The site on this thioesterase from an Acidobacteriota bacterium poses a mixed chemical problem. An exposed strand edge offers backbone hydrogen bonds, while the surface around it places nonpolar side chains beside acidic and basic ones. A binder has to make up for the water it displaces from the polar groups as it covers the nonpolar ones.

Target sequence: MAKDVPIGTRAEVTHAVEHRHTLAALSPDLPAVLATPWMIGWMEYACYQAQQPFCEDGETTVGTAIHVDHRAPTTVGQKVIAEAVLERVDGRFFIYRVSARNEQQPIGSGTVHRAVVNVRRFMEKTKASGDRVIG

Starting sequence of the 68-residue minibinder: DDDDDVKRKELTVRQYIGDDEGIDHVVYQYEDGKLYAYFYDKDGNLLEREEIKKEDNPFYRMFLPILQ

Structure prediction before any mutation:
């Protein structure tokens, strides 16, 4: 049973950009700047951190939608702060306003939607397409 | 079914790519289980649309964690 989560509930996470986080890790022809999927992962991790204190045992959140812009590059060695702030609740769906900044400027923003799920039930449904019928 | 509503159904990501060959930004969109890239100029005109497939683009592999 999910607890009431106040609007404005927030968390931040901070990561230093390493080569493995950059486009250059995919191909040497690409620039050594932070790849967008890593920025988004850090934004989602901030959502998770914000939500986790309010989840009951046996519950967690899973992502359902991402709508973000990545507007500025970040090079190796710079720090990125990703932040999530709960903007709206719609039943078991939680809409977070997300943003990220490096040491010089904002680099991205948008929304991330998460849903509260029962872990056991969610895993059972995910496995059903591959599991044998109990018979 | 409530569980069907919690699957990742939407992703829209706009990325500045730092390329000045007429491309200003790329929109990545996950539609019907497929990842697409839409390339726009600075005026918002669509220049090109491309499906990004696993076998064709290692960049897809970086997206995998957030598509799940």
């Amino acid at each position: 049973m999910a607890k009431d989560v106040p609007i404005g509930t927030r968390a931040e996470v901070t990561h230093a950009v390493e080569h493995r986080h950059t486009l250059a890790a995919l191909s040497p022809d690409l620039p050594a700047v932070l790849a967008t999927p890593w920025m988004i992962g850090w934004m989602e991790y901030a959502c998770y951190q914000a939500q986790q204190p309010f989840c009951e045992d046996g519950e967690t959140t899973v992502g359902t939608a991402i709508h973000v812009d990545h507007r500025a590059p970040t090079t190796v060695g710079q720090k990125v702060i990703a932040e999530a702030v709960l903007e709206r609740v719609d039943g078991r769906f939680f809409i977070y306003r997300v943003s990220a900044r490096n040491e010089q400027q904002p680099i991205g923003s948008g929304t991330v939607h998460r849903a509260v799920v029962n872990v056991r039930r969610f895993m059972e449904k995910t496995k059903a397409s591959g599991d044998r019928v109990i018979g | 079914d409530d569980d069907d509503d919690v699957k990742r159904k939407e992703l829209t990501v706009r990325q500045y790519i730092g390329d000045d060959e007429g491309i200003d930004h790329v929109v990545y969109q996950y539609e019907d289980g497929k990842l697409y890239a839409y390339f726009y100029d600075k005026d918002g005109n669509l220049l090109e649309r491309e499906e990004i497939k696993k076998e064709d683009n290692p960049f897809y592999r970086m997206f995998l964690p957030i598509l799940q």

All structures and binding outcomes here are computed predictions, and none comes from an experiment. In the starting model, the binder's first strand pairs with the target's edge from Thr64 to His70, its acidic N-terminal loop reaches target Arg92 and Lys125, and its helix covers the patch around target Pro37. Each variant carries binder mutations and is compared with the parent sequence, meaning the best design up to that point.

## Variant 1: Glu10→Thr

Glu10→Thr, in the binder's first strand, improves predicted binding. Glutamate lies against target Ala65 and His67 and hydrogen bonds to the latter. Threonine gives up these contacts, but keeps the backbone bond to target Ile66 and adds one to Thr64. Nearby, the salt bridge to target Glu44 passes from binder Arg8 to Lys9. The strand preference of a β-branched residue may help settle this pairing. Thr10 enters the parent sequence.

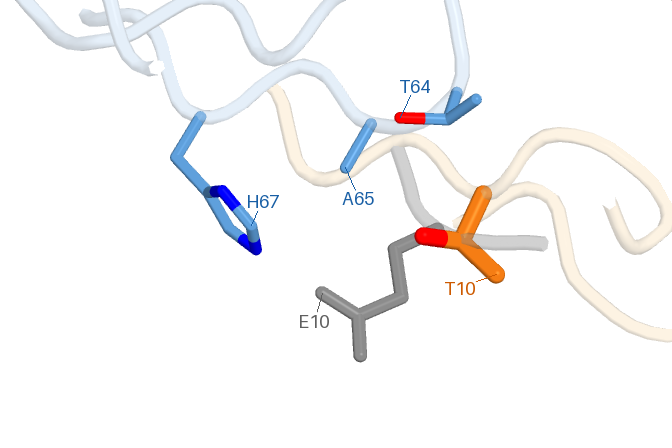
Glu10→Thr near target Thr64, Ala65 and His67, with the old side chain gray, the new one orange and target residues blue. Here and below, any dashes link polar atoms that lie close in one sampled model; the discussion ignores those that don't recur across predictions.

## Variant 2: Positions 9, 10 and 12

With Lys9→Arg, Thr10→Glu and Thr12→Ile, the design comes out far behind in the prediction. Arg9 keeps the salt bridge to target Glu44 but loses contact with target Thr64 and Ile66. Glu10 regains target Ala65 and His67, and Ile12 also meets that histidine. The added contacts evidently do not compensate, although this variant cannot apportion the loss.

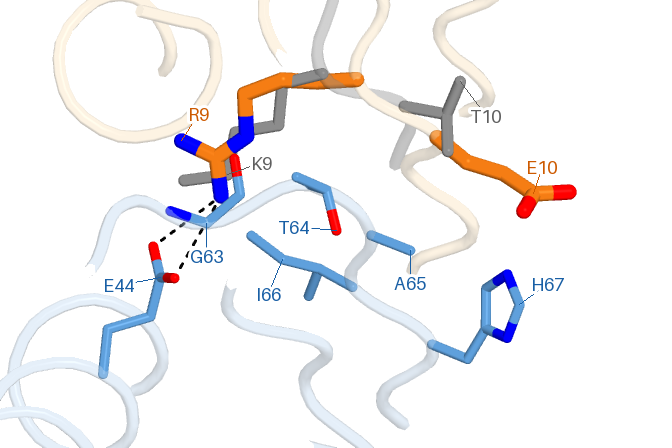
Lys9→Arg and Thr10→Glu with target Glu44 and Gly63 through His67.

## Variant 3: Positions 8, 10 and 64

The predicted effect of Arg8→Lys, Thr10→Glu and Leu64→Lys is negative. Binder residue 8 still only grazes target Thr64, residue 10 keeps its backbone bonds, and residue 64 has no lasting partner. The contacts leave the decline unexplained, though it fits the earlier preference for Thr10.

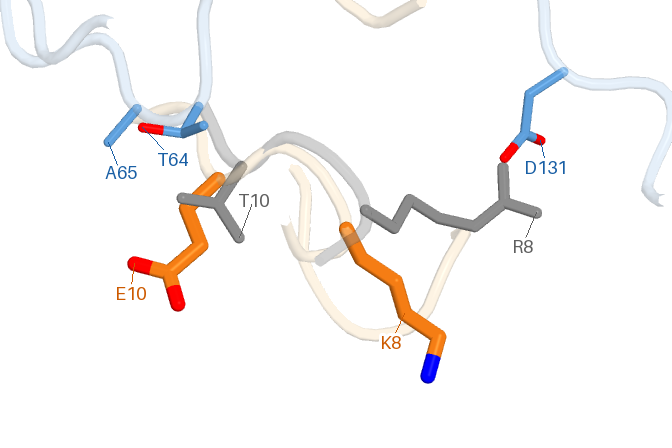
Thr10→Glu and Arg8→Lys with target Thr64, Ala65 and Asp131.

## Variant 4: Positions 9, 10 and 11

Combining Lys9→Arg, Thr10→Glu and Leu11→Phe reduces predicted binding. Arg9 holds target Glu44 but no longer rests along target Gly63, Thr64 and Ile66. Glu10 adds contact with target Ala65, and Phe11 meets target Ile66 as leucine does. In the helix, binder Ile66 loses target Pro37. Looser packing may contribute, but no mutation is isolated.

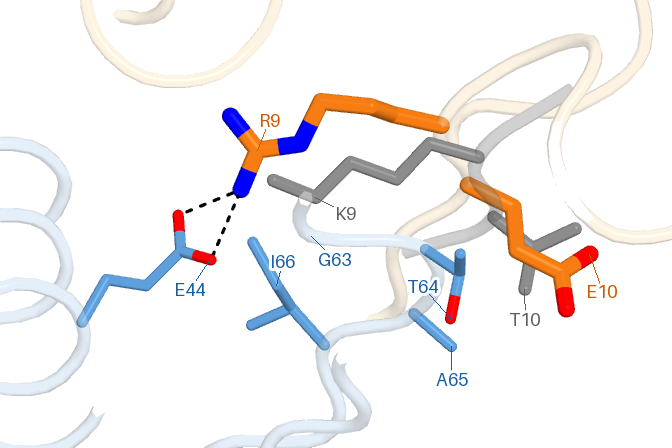
Lys9→Arg and Thr10→Glu beside target Glu44 and Gly63 through Ile66.

## Variant 5: Positions 2, 13 and 67

A binder carrying Asp2→Asn, Val13→Gln and Leu67→Ile is far less likely to bind, by the model. In the parent sequence, Asp2 makes a backbone hydrogen bond with target Arg92, Val13 touches target Ile40, and Leu67 has no stable contact. The variant cannot be placed reliably, so its contacts are unknown. A polar glutamine facing a nonpolar surface is one possible cause.

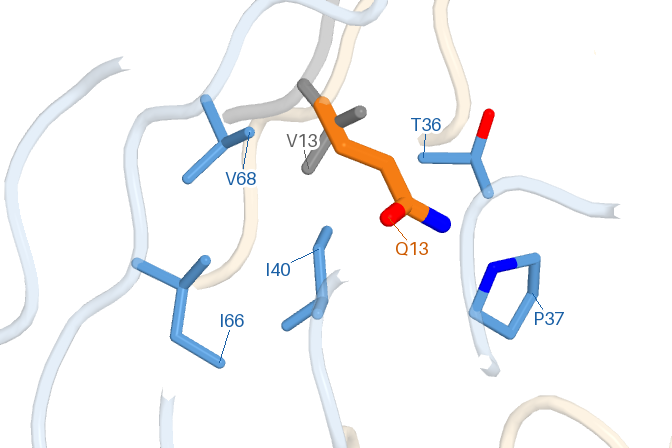
Val13→Gln with target Thr36, Pro37, Ile40, Ile66 and Val68.

## Variant 6: Met62→Glu

Met62→Glu, in the binder's helix, comes out behind in the prediction. Methionine nestles among target Leu26, Ala35, Pro37 and Trp38. Glutamate keeps the leucine and proline contacts, loses the alanine, and exchanges packing against the tryptophan for a hydrogen bond. That bond probably does not repay the cost of desolvating a carboxylate in this nonpolar patch.

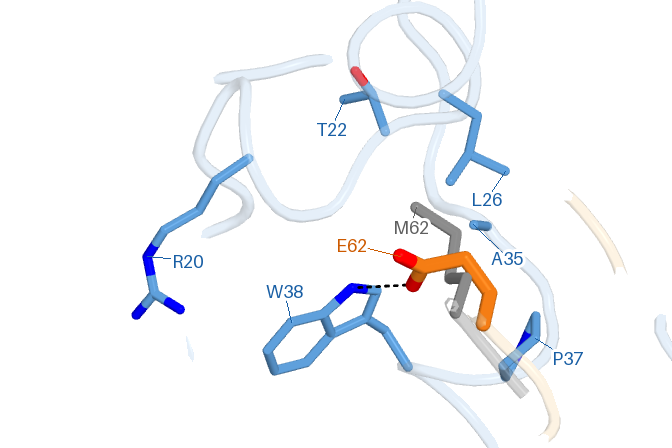
Met62→Glu among target Leu26, Ala35, Pro37 and Trp38.

## Variant 7: Lys9→Arg

Predicted binding is reduced by Lys9→Arg alone. At this loop position just before the strand, arginine retains the bridge to target Glu44 and hydrogen bonds to the target Gly63 backbone. However, it loses target Thr64 and Ile66 and approaches target Arg114. Poorer fit of the broad guanidinium group, perhaps with charge repulsion, may explain the result.

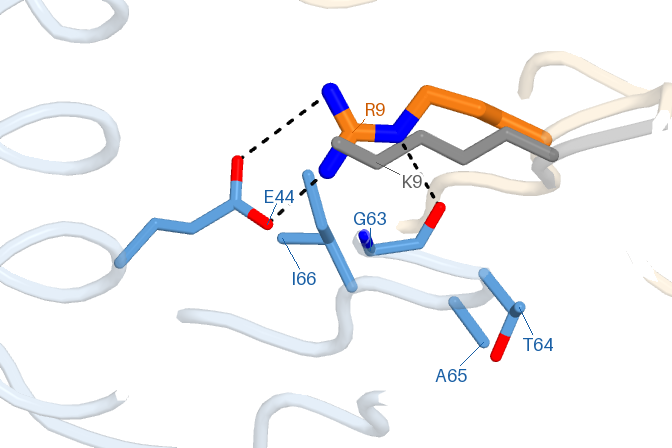
Lys9→Arg near target Glu44 and Gly63 through Ile66.

## Variant 8: Leu11→Phe

Leu11→Phe leaves predicted binding essentially unchanged. Either side chain reaches from the binder's strand to target Ile66, and the ring finds no further partner. The position appears to tolerate a larger nonpolar group, and the parent sequence keeps leucine.

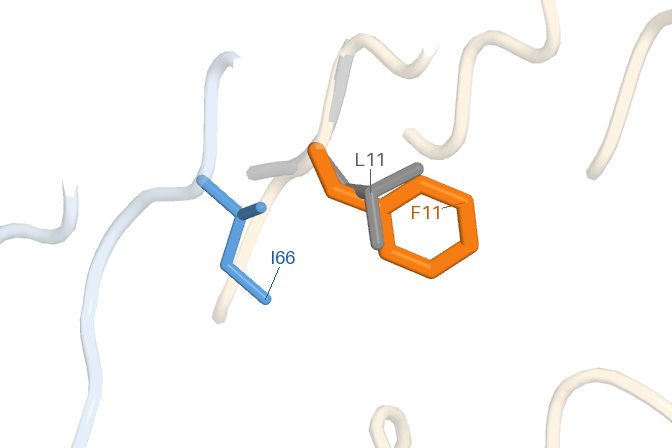
Leu11→Phe beside target Ile66.

## Variant 9: Thr12→Ile

Thr12→Ile has a negative predicted effect. Backbone pairing with target Ile66 and Val68 persists, isoleucine adds contact with target His67, and binder Val13 gains target Val68. Farther away, binder Asp4 loses its salt bridge to target Lys125, and binder Asp5 leaves target Phe93. Extra nonpolar contact along the strand thus need not benefit the whole interface.

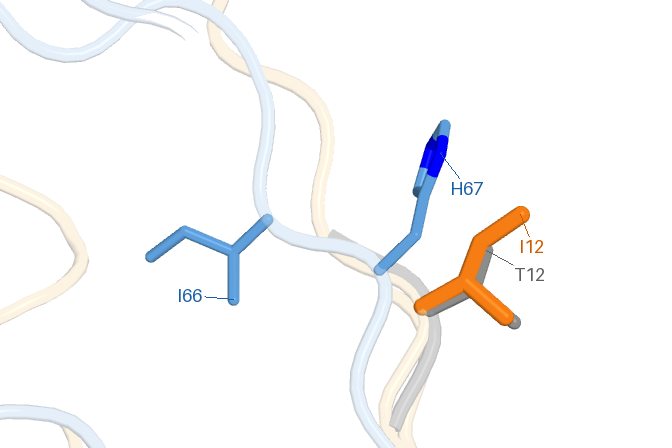
Thr12→Ile with target Ile66 and His67.

## Variant 10: Leu64→Tyr

With Leu64→Tyr, the prediction is about level with the parent sequence. Leucine at this helix position has no persistent target contact, and tyrosine merely brushes target Arg132, suggesting a peripheral role. The bridge from binder Asp4 to target Lys125 disappears here too, without evident cost. The mutation is not retained.

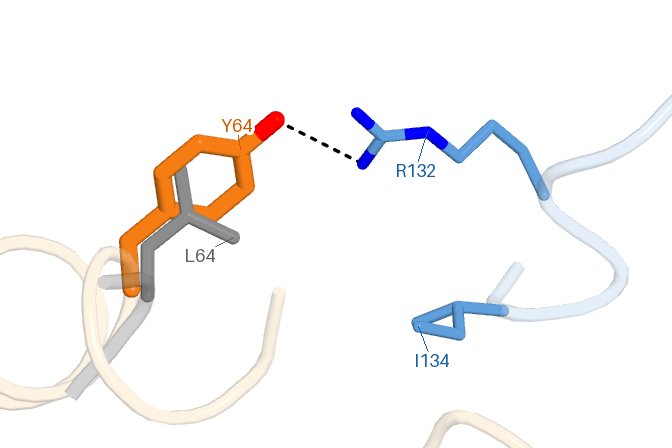
Leu64→Tyr with target Arg132 and Ile134.

## Variant 11: Lys9→Tyr

By the model, Lys9→Tyr makes binding less likely. Tyrosine stays against target Gly63 and Thr64 but loses target Ile66 and, being uncharged, cannot form the salt bridge to target Glu44. Taken with the arginine result, this suggests that both charge and shape matter here.

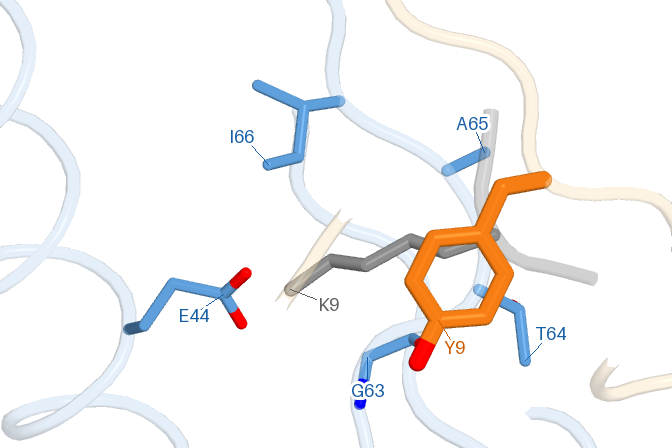
Lys9→Tyr near target Glu44 and Gly63 through Ile66.

## Variant 12: Positions 2, 10 and 62

Together, Asp2→Thr, Thr10→Ile and Met62→Phe sharply reduce predicted binding. Thr2 loses the hold on target Arg92, Ile10 preserves the backbone pairing, and Phe62 keeps methionine's partners except target Trp38. Binder Lys9 also loses its bridge to target Glu44. With losses so widely spread, no single mutation can be blamed.

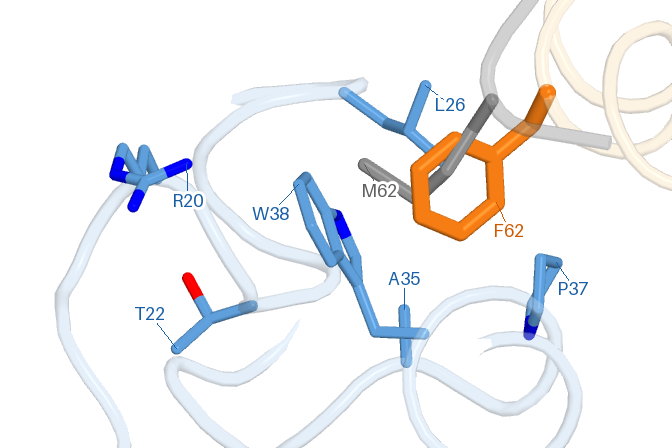
Met62→Phe among target Leu26, Ala35, Pro37 and Trp38.

## Variant 13: Positions 16, 59 and 64

Tyr16→Phe, Phe59→Leu and Leu64→Glu put the design far ahead in the prediction. Like tyrosine, Phe16 lies against target Asp69 and Arg71 and pairs with the target His70 backbone. Leu59 maintains contact with target Leu26, and Glu64 has no lasting partner. The only addition, binder Arg14 approaching target Arg71, should be unfavorable, so the contacts do not explain the gain. Leucine and glutamate may suit the binder's helix, but the individual contributions are unresolved. All three mutations enter the parent sequence.

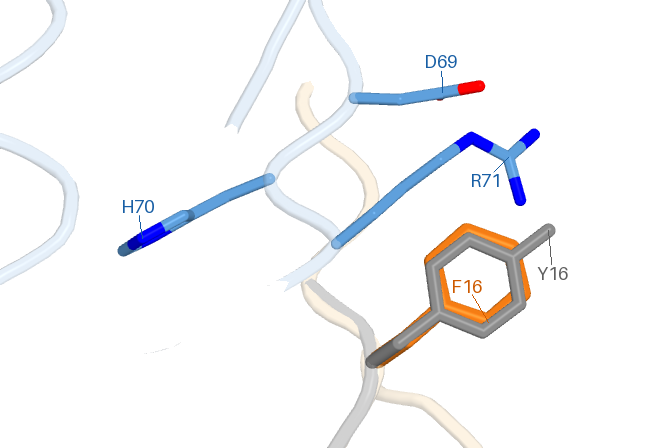
Tyr16→Phe beside target Asp69, His70 and Arg71.

## Variant 14: Lys9→Arg

In the updated parent sequence, Lys9→Arg reduces predicted binding. Arginine keeps target Glu44, Gly63 and Ile66 and hydrogen bonds to the glycine backbone, but again loses target Thr64. Binder Asp3 also loses its backbone hydrogen bond with target Lys125, and binder Asp5 leaves target Phe93. The slimmer lysine seems to fit this junction better.

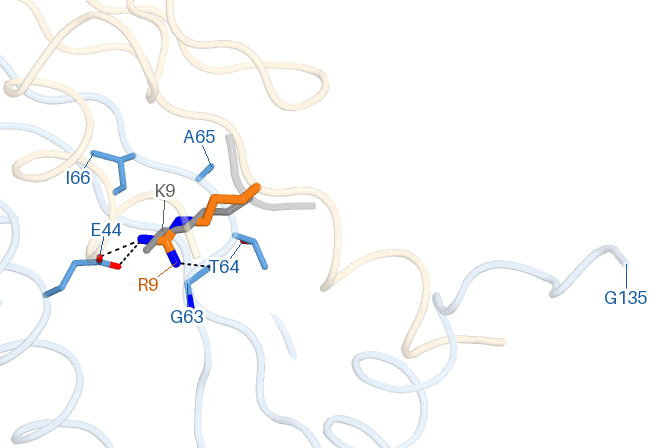
Lys9→Arg with target Glu44, Gly63 through Ile66, and Gly135.

## Variant 15: Positions 10, 12 and 15

The combination of Thr10→Glu, Thr12→Ile and Gln15→Val falls behind in the prediction. Glu10 and Ile12 again engage target His67, while Val15 replaces a hydrogen bond to target Thr36 with simple packing. Binder Leu11 loses target Ile66. Earlier variants disfavor both Glu10 and Ile12, so the effect of Val15 remains uncertain.

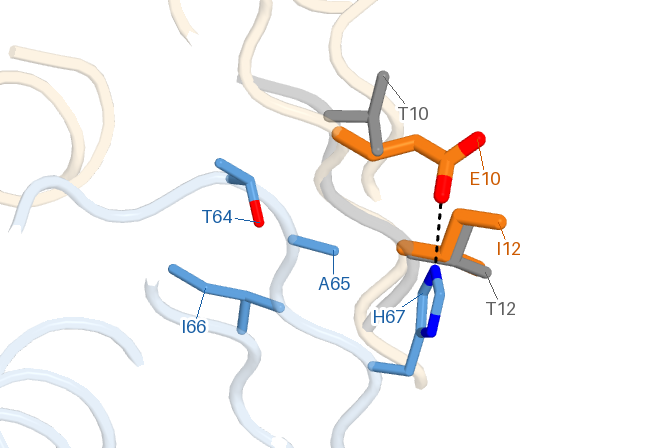
Thr10→Glu and Thr12→Ile along target Thr64 through His67.

## Variant 16: Thr12→Ile

Applied alone to this parent sequence, Thr12→Ile makes binding less likely in the model. The backbone bonds survive and contact with target His67 returns, while binder Asp3 loses its hydrogen bond with target Lys125 and binder Asp1 gains a salt bridge there. These mixed changes give no clear cause, though threonine's hydroxyl may better suit the polar neighborhood of the histidine.

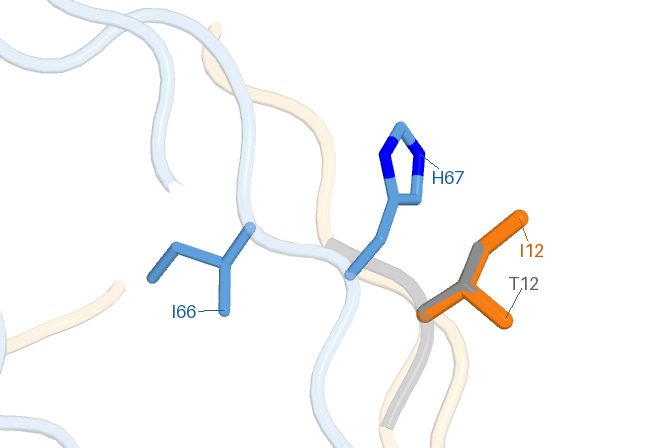
Thr12→Ile next to target Ile66 and His67.

## Variant 17: Lys7→Leu

The predicted effect of Lys7→Leu is roughly neutral. Lysine at this loop position has no stable partner, whereas leucine reaches target Phe122 and Lys125. That gain may be offset as binder Asp3 loses its hydrogen bond with target Lys125 and binder Asp5 leaves target Phe93. The parent sequence keeps Lys7.

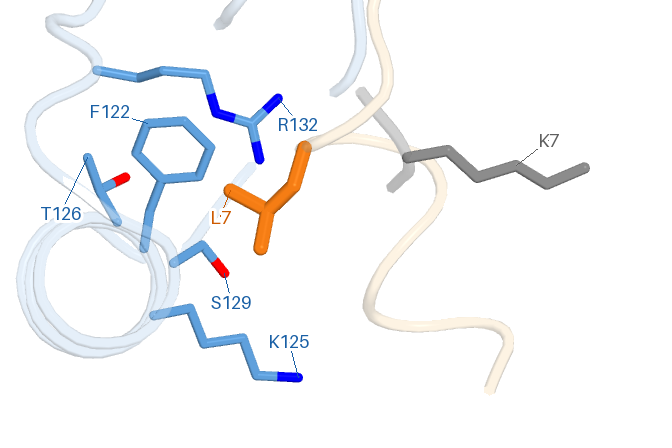
Lys7→Leu with target Phe122, Lys125, Thr126, Ser129 and Arg132.

## What the predictions favor

The best design is variant 13, which carries Glu10→Thr, Tyr16→Phe, Phe59→Leu and Leu64→Glu. Its predicted binding is much improved over the start, and its interface is modelled with confidence.

Final sequence: DDDDDVKRKTLTVRQFIGDDEGIDHVVYQYEDGKLYAYFYDKDGNLLEREEIKKEDNPLYRMFEPILQ

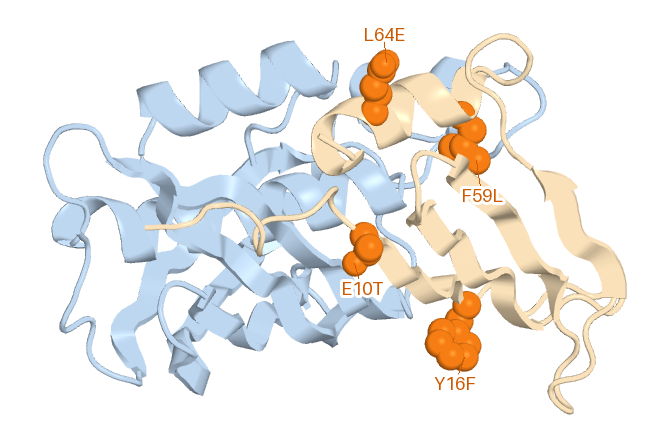
The final complex, with the target pale blue, the binder pale orange and side chains that differ from the start as orange spheres.

The predictions favor a binder strand whose residues 10, 12, 14 and 16 pair through the backbone with target Thr64, Ile66, Val68 and His70. Threonine is preferred at binder positions 10 and 12, and nonpolar side chains at 11 and 13 meet target Ile66 and Ile40. Binder Lys9 and Arg14 complement target Glu44 and Asp69, while the acidic N-terminus faces target Arg92, Arg121 and Lys125. On the helix, binder Leu59, Met62, Phe63 and Ile66 cover the nonpolar surface around target Leu26 and Pro37. Binder Phe16, Leu59 and Glu64 are supported only as a set.

The predictions argue against arginine or tyrosine at binder position 9, glutamate at 10 or 62, isoleucine at 12 and, less certainly, glutamine at 13. Several of these add a contact yet fare worse, so a new interaction is best judged by what it displaces.